Engineer: The target is Hcp, the type VI secretion system tube protein from Campylobacterales.

Target sequence: MSTTYMSIKGSTQGLITEGAFTPESVGNRYQNGHEDEMLIESYSYGSSIPTDENGFISGIRKHHSLNILKVTDRSSPLLFEALNKGETLNEIELRLYRTSYEGKPEHYFTIELSDAVITNLSTNNALESIDFRYRKIELRHEISSTSSSDDLRMGMNKS

Starting binder sequence: GKLTYSFKDGIARVRLYNNGYQFDFTFMMPGAESVDIEYDDDEITVYFYDKDDNELHSFTRSLN

Predicted complex (target, then binder):
Amino acid sequence: MSTTYMSIKGSTQGLITEGAFTPESVGNRYQNGHEDEMLIESYSYGSSIPTDENGFISGIRKHHSLNILKVTDRSSPLLFEALNKGETLNEIELRLYRTSYEGKPEHYFTIELSDAVITNLSTNNALESIDFRYRKIELRHEISSTSSSDDLRMGMNKS
Amino acid sequence: GKLTYSFKDGIARVRLYNNGYQFDFTFMMPGAESVDIEYDDDEITVYFYDKDDNELHSFTRSLN
Repeated sequence: MSTTYMSIKGSTQGLITEGAFTPESVGNRYQNGHEDEMLIESYSYGSSIPTDENGFISGIRKHHSLNILKVTDRSSPLLFEALNKGETLNEIELRLYRTSYEGKPEHYFTIELSDAVITNLSTNNALESIDFRYRKIELRHEISSTSSSDDLRMGMNKS
Repeated sequence: GKLTYSFKDGIARVRLYNNGYQFDFTFMMPGAESVDIEYDDDEITVYFYDKDDNELHSFTRSLN
């Protein structure tokens, strides 16, 4: 069983996800131990690479926005404020948990975004869909201690 | 275009070659038992279903 949590630190508001996963915030969905994170219902991200007419790579990889789906929680009005003000989100962490071979939850993977902004926020039936653009992305496998990062500022000034 | 994908434990990993690009997408929907994937020149949509074939969620991403 996998579970995903997210924390967001904003340049103006500080820890936006403070208290987002508490009884006051999510009611009976609450589970102990992740009080300052959002529970993420689903997510997607991706990249694309231009190719030439022969199928060979012909340009620089583009990273697409991170999309998440979450239920309304304490962070929802703060995320709306961040969108409205164009607030830079200094750090976003997506923390992936799995069941260890000993049967306990373990944090095995992290997706970290730096200097992100919200580019879309929409709500349908109390589910919120949010898109983030970002300057830097880092992927870490916490158990194996492997990592990779890509800083769009270093590779591309404009995107 | 040409699409390949894998699906395991609620995660669909999709590779699409289309219109001069190689796309690599990851979509996650816990509780999904199957997926269906559609695309055209402009977008790709991934549908997630539970064990009773009820749609849980879908993602649409631009290919432009």

Analyst: All structures and outcomes here are computed, and none has been confirmed by experiment.

Engineer: The first round changes binder Phe25 to Leu and Met28 to Asn in strand 3, and Phe59 to Leu in strand 6. On the target, Phe25 touches Gly46 and His64, Met28 touches Ser42 and Tyr43, and Phe59 spans Ser42 to Ser44. Will Hcp be bound less tightly?

Analyst: No, about equally tightly by prediction, so the starting design remains the parent. Leu25 keeps target Gly46, Asn28 keeps Tyr43, and Leu59 meets Ser42 and Leu69. Binder Tyr21 also picks up target Ser48, so gains may offset losses.

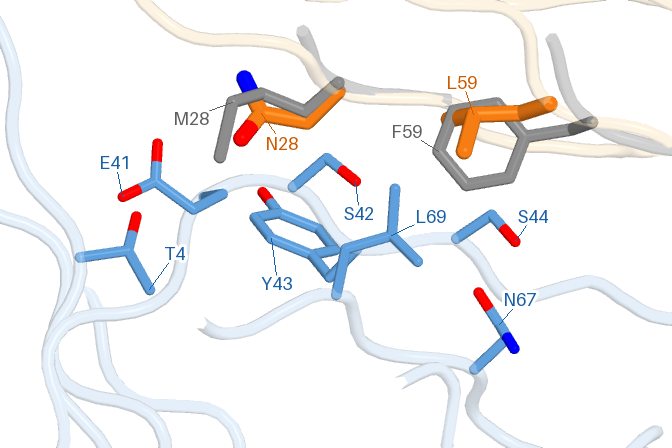
Met28 to Asn and Phe59 to Leu near target Ser42, Tyr43 and Leu69, with old side chains gray, new ones orange and target residues blue. Here and below, any dashes link polar atoms that lie close in one sampled model; a bond that most other predictions lack is treated as absent in the text.

Engineer: Binder Arg61, in strand 6, hydrogen-bonds to target Ser44 and Ser65, including their backbones. What is the expected effect of Arg61 to Thr?

Analyst: It is expected to diminish binding greatly. The variant has no reliable placement on the target, probably because threonine is too short to replace arginine's bonds.

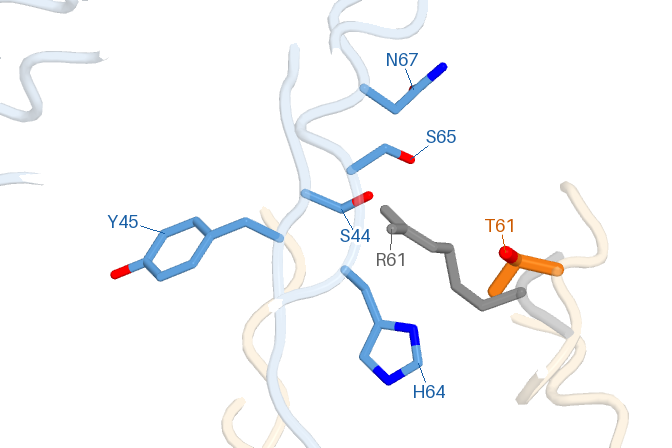
Arg61 to Thr, overlaid on the parent's pose near target Ser44 and Ser65.

Engineer: Binder Met28 lies against target Ser42 and Tyr43 and shares a backbone hydrogen bond with the latter. How would affinity compare with only Met28 to Val?

Analyst: Predicted affinity is far higher, and this becomes the parent. Val28 keeps the bond and packing with Tyr43 but adds nothing, so contacts don't explain the gain. Valine's preference for strands may help.

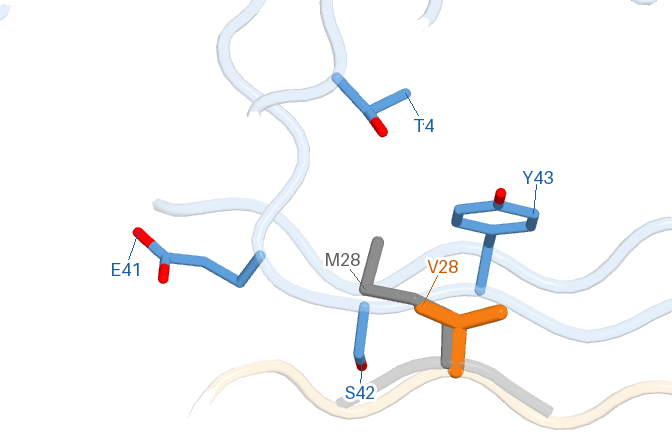
Met28 to Val beside target Ser42 and Tyr43.

Engineer: Binder Asp24, in strand 3, pairs its backbone with target Ser47. Does Asp24 to Leu compromise binding?

Analyst: Yes, predicted binding weakens, so Asp24 stays. Leucine makes the same backbone bond, leaving the loss unexplained.

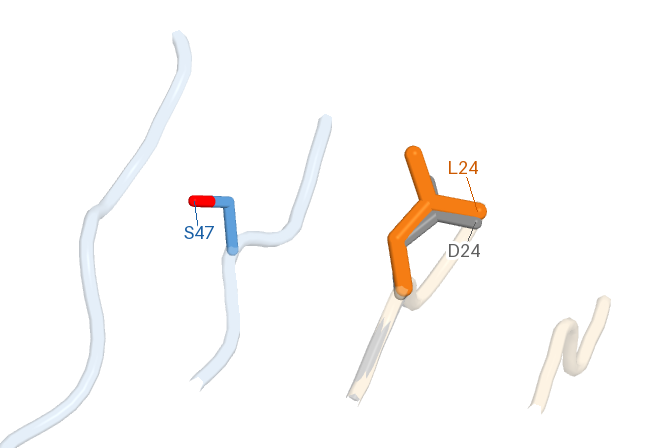
Asp24 to Leu beside target Ser47.

Engineer: Next come binder Tyr21 to Phe, Phe25 to Trp and Arg61 to Met. Tyr21, in strand 3, touches target Ile49 and Pro50, while the other two have their original contacts. Tighter, looser or the same?

Analyst: Looser in the prediction, so the parent stands. Phe21 keeps only target Pro50, Trp25 only Gly46, and Met61 has no lasting contact. Losing arginine's hydrogen bonds is a plausible cause, though this round doesn't isolate it.

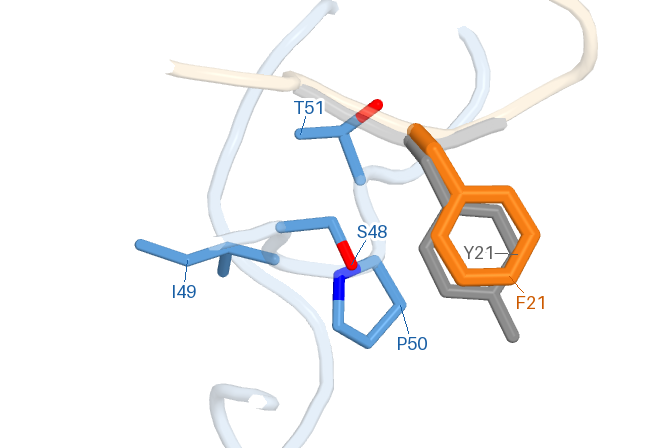
Tyr21 to Phe near target Ile49 and Pro50.

Engineer: Take binder Tyr21 to Phe alone, starting from the same contacts with target Ile49 and Pro50. Will Hcp be held less tightly?

Analyst: No, modelled binding is about equal, and Tyr21 stays. The ring still rests on Pro50, though not Ile49. The hydroxyl seems dispensable, which points to the other changes for the previous loss.

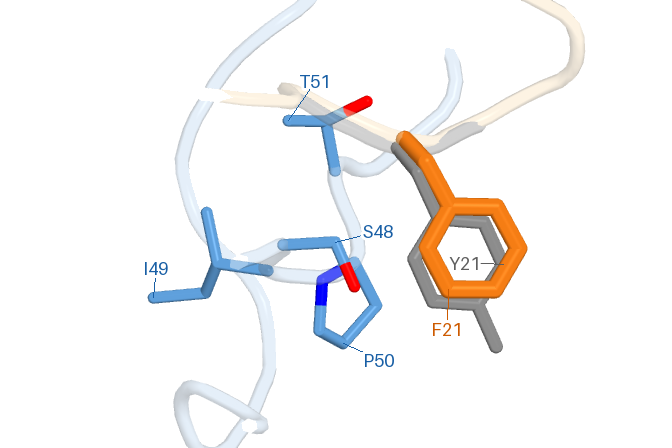
Tyr21 to Phe alongside target Ser48 through Thr51.

Engineer: Binder Gln22, in strand 3, pairs its backbone with target Ile49. What should I expect from Gln22 to Trp?

Analyst: A large drop in predicted binding. No dependable bound arrangement emerges, perhaps because the bulky indole cannot fit beside the paired strands.

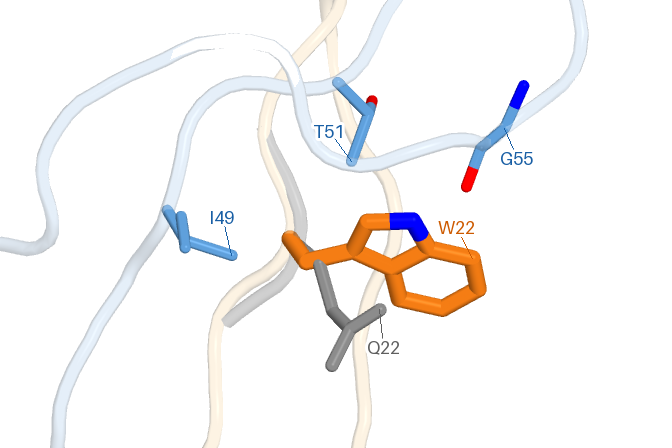
Gln22 to Trp, overlaid on the parent's pose near target Ile49, Thr51 and Gly55.

Engineer: Imagine instead binder Gln22 to Leu, at that same pairing with target Ile49. How would affinity compare?

Analyst: Computed affinity is higher, and Leu22 is carried forward. It keeps the backbone bond and adds packing against target Thr51. A medium-sized nonpolar side chain probably suits threonine's methyl group without crowding the site.

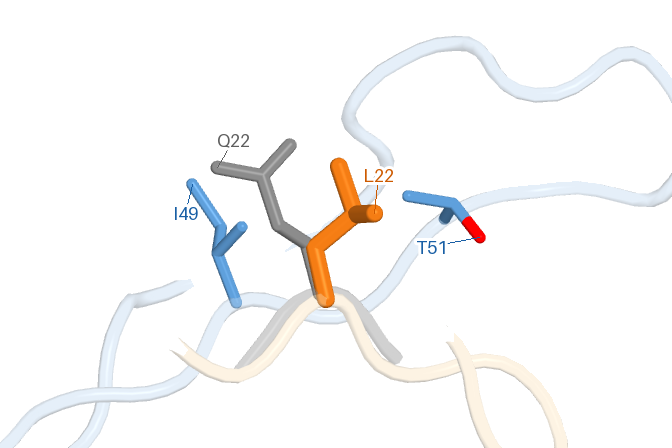
Gln22 to Leu beside target Ile49 and Thr51.

Engineer: Binder Val28 bonds to and touches target Tyr43, while Pro30, in the following loop, only grazes target Ser2 and Glu41. Do Val28 to Phe and Pro30 to Met compromise binding?

Analyst: No, they are a predicted improvement, and both enter the parent. Phe28 keeps target Tyr43 and adds Ser2 and Ser42. Met30 reaches target Met1, Leu39 and Glu41, forming a backbone bond with Glu41. Replacing proline frees a backbone NH and may extend the strand pairing, but neither change can be credited alone.

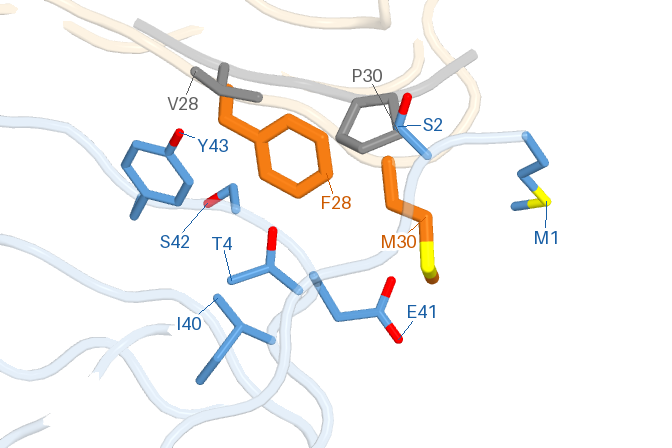
Val28 to Phe and Pro30 to Met near target Met1, Ser2, Glu41 and Tyr43.

Engineer: Binder Phe27, in strand 3, rests against target Ser44. What is the verdict on Phe27 to Tyr?

Analyst: Far looser by prediction, so Phe27 stays. Tyrosine holds no consistent contact with the target. Its hydroxyl may lack room or a hydrogen-bond partner, a cost that even a small addition can bring.

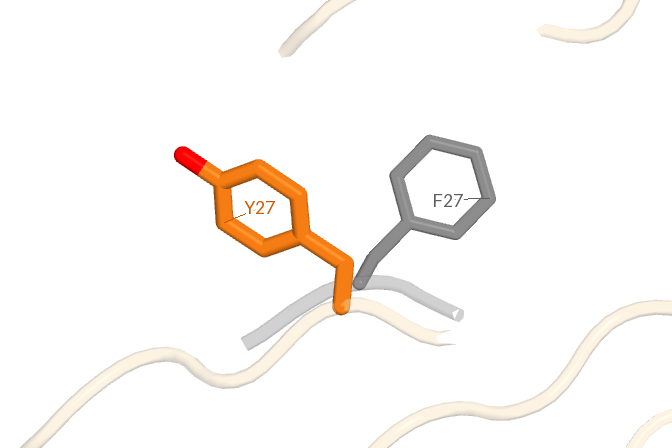
Phe27 to Tyr, with the parent overlaid on the variant's pose.

Engineer: Now binder Phe23 to Trp, Asp24 to Leu and Met29 to Val, all in strand 3. Phe23 touches target Ser48, Asp24 pairs with Ser47, and Met29 skims Glu41 and Ser42. Will Hcp be bound less tightly?

Analyst: No, more tightly in the model, and all three are kept. Their partners are unchanged. Binder Phe28 gains target Thr4, while binder Phe25 and His57 lose their packing, so the contacts offer no clear explanation. Since Leu24 alone was unfavorable earlier, the larger ring or strand-favoring valine may be responsible, or leucine may behave differently in this parent.

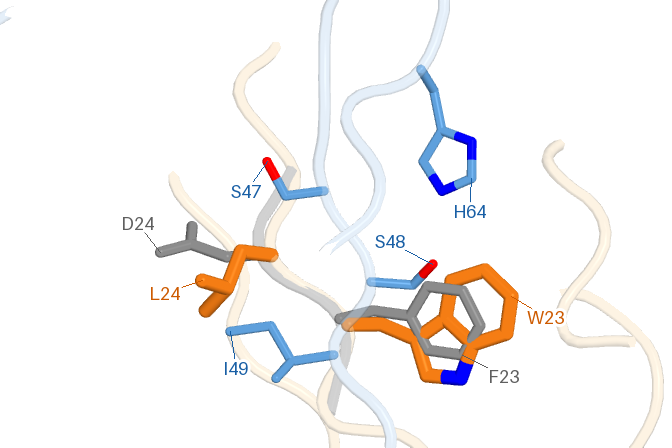
Phe23 to Trp and Asp24 to Leu near target Ser47, Ser48 and His64.

Engineer: Binder Phe28 now contacts target Ser2, Thr4, Ser42 and Tyr43. What is the expected effect of Phe28 to His?

Analyst: It is expected to diminish binding, so Phe28 stays. Histidine keeps Tyr43 and hydrogen-bonds to Ser2, but loses Thr4 and Ser42. The polar bond apparently fails to repay the lost packing.

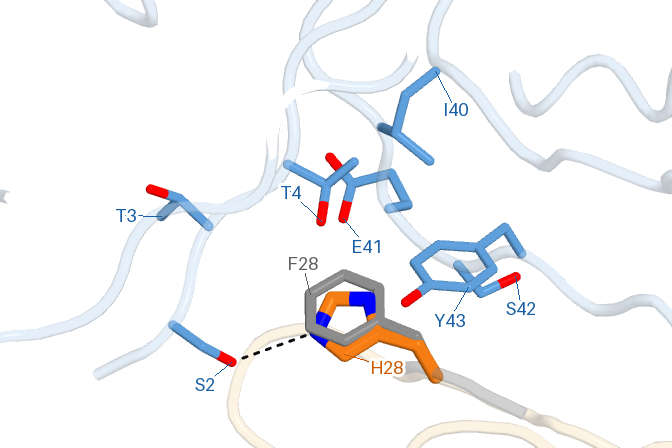
Phe28 to His near target Ser2, Thr4, Ser42 and Tyr43.

Engineer: Binder Leu24 pairs with target Ser47, and Met30 lies against target Leu39 and Glu41. How would a version with Leu24 to Val and Met30 to Ala compare?

Analyst: Its predicted affinity is lower, and the parent stands. Both positions keep their backbone bonds, but Ala30 falls short of Leu39. That lost hydrophobic contact may be the cause, although Val24 could contribute.

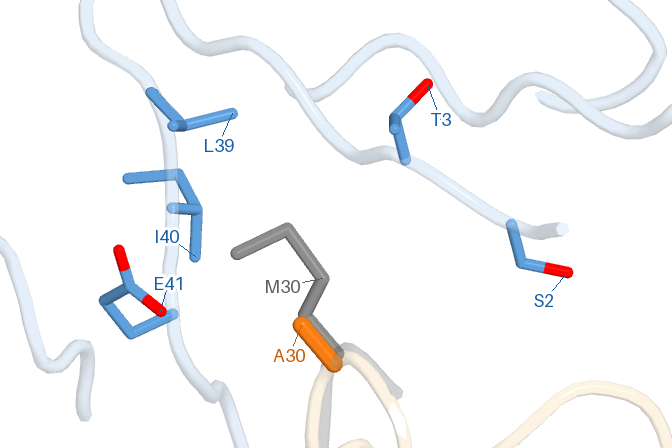
Met30 to Ala near target Leu39 and Glu41.

Engineer: Binder Phe59 currently touches target Tyr43 and Ser44. Does Phe59 to Met compromise binding?

Analyst: No, it roughly matches the parent in the prediction, and Phe59 is retained. Methionine shifts to target Ser42, while binder Trp23 gains target His64 and Phe25 regains Gly46. Small adjustments seem to absorb the change.

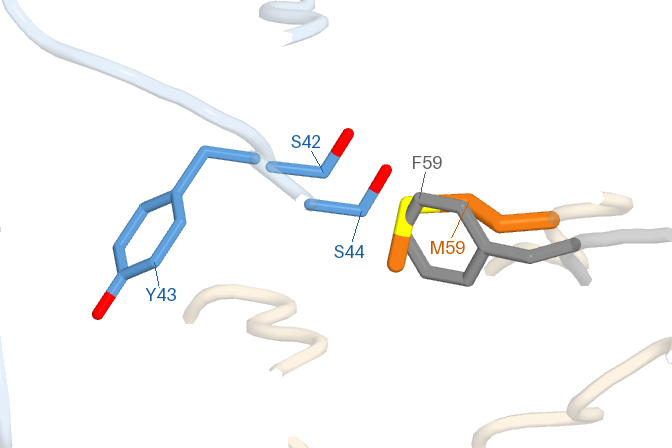
Phe59 to Met beside target Ser42, Tyr43 and Ser44.

Engineer: Binder Trp23 lies against target Ser48. Is binding tighter, looser or the same with Trp23 to Pro?

Analyst: It is predicted to be far looser, with no trustworthy pose. Proline removes the aromatic surface and restricts the backbone, probably distorting the strand between its bonds to target Ser47 and Ile49.

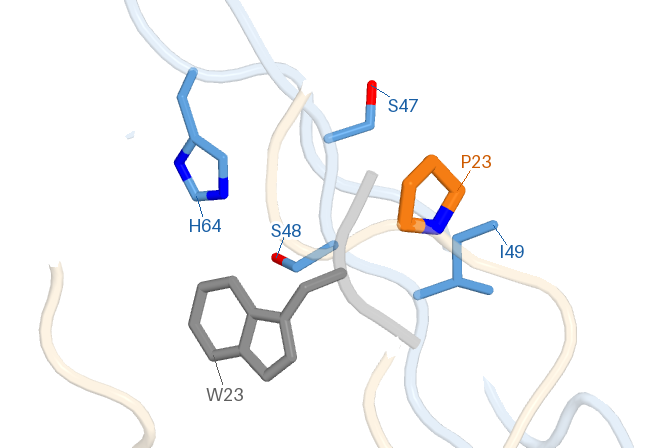
Trp23 to Pro, overlaid on the parent's pose near target Ser47, Ser48 and Ile49.

Engineer: Consider binder Leu22 to Gln, Leu24 to Asn and Val29 to Leu. Leu22 bonds to and touches target Ile49, Leu24 pairs with Ser47, and Val29 brushes Glu41 and Ser42. Will Hcp be held less tightly?

Analyst: Yes, less tightly by prediction, so none is kept. The backbone bonds survive, but Gln22 loses the packing against Ile49, and binder Phe28 and Phe59 also lose contacts. That fits the earlier preference for Leu22, without isolating it.

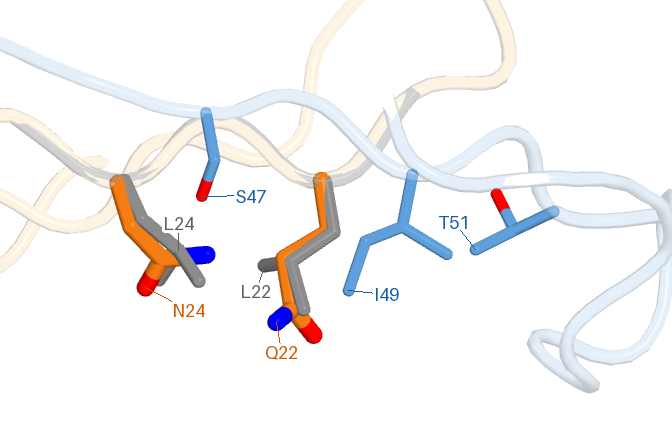
Leu22 to Gln and Leu24 to Asn near target Ser47, Ile49 and Thr51.

Engineer: Which design is best overall?

Analyst: The one carrying Gln22 to Leu, Phe23 to Trp, Asp24 to Leu, Met28 to Phe, Met29 to Val and Pro30 to Met. It is predicted to bind far better than the start, with a confidently modelled interface.

Final binder sequence: GKLTYSFKDGIARVRLYNNGYLWLFTFFVMGAESVDIEYDDDEITVYFYDKDDNELHSFTRSLN

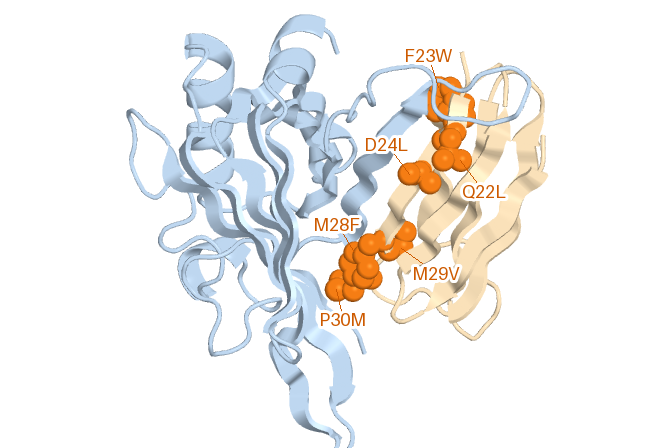
The final complex, with the target pale blue, the binder pale orange and side chains that differ from the start as orange spheres.

Engineer: What does this target want from a binder?

Analyst: The predictions favor a strand paired along the target's own, with binder Gly20, Leu22, Leu24, Thr26, Phe28 and Met30 bonding through their backbones to target Thr51, Ile49, Ser47, Tyr45, Tyr43 and Glu41, respectively.

Around that pairing, they favor a medium nonpolar side chain at binder position 22, phenylalanine at 27, and arginine at 61 to reach target Ser44. Position 28 does well with valine, or with phenylalanine alongside a Met30 long enough to meet target Leu39. Binder Trp23, Leu24 and Val29 are supported only as a group, while 21 tolerates phenylalanine and 59 methionine.

They disfavor proline at 23, tryptophan at 22, tyrosine at 27, histidine in place of Phe28, and giving up the hydrogen bonding of Arg61.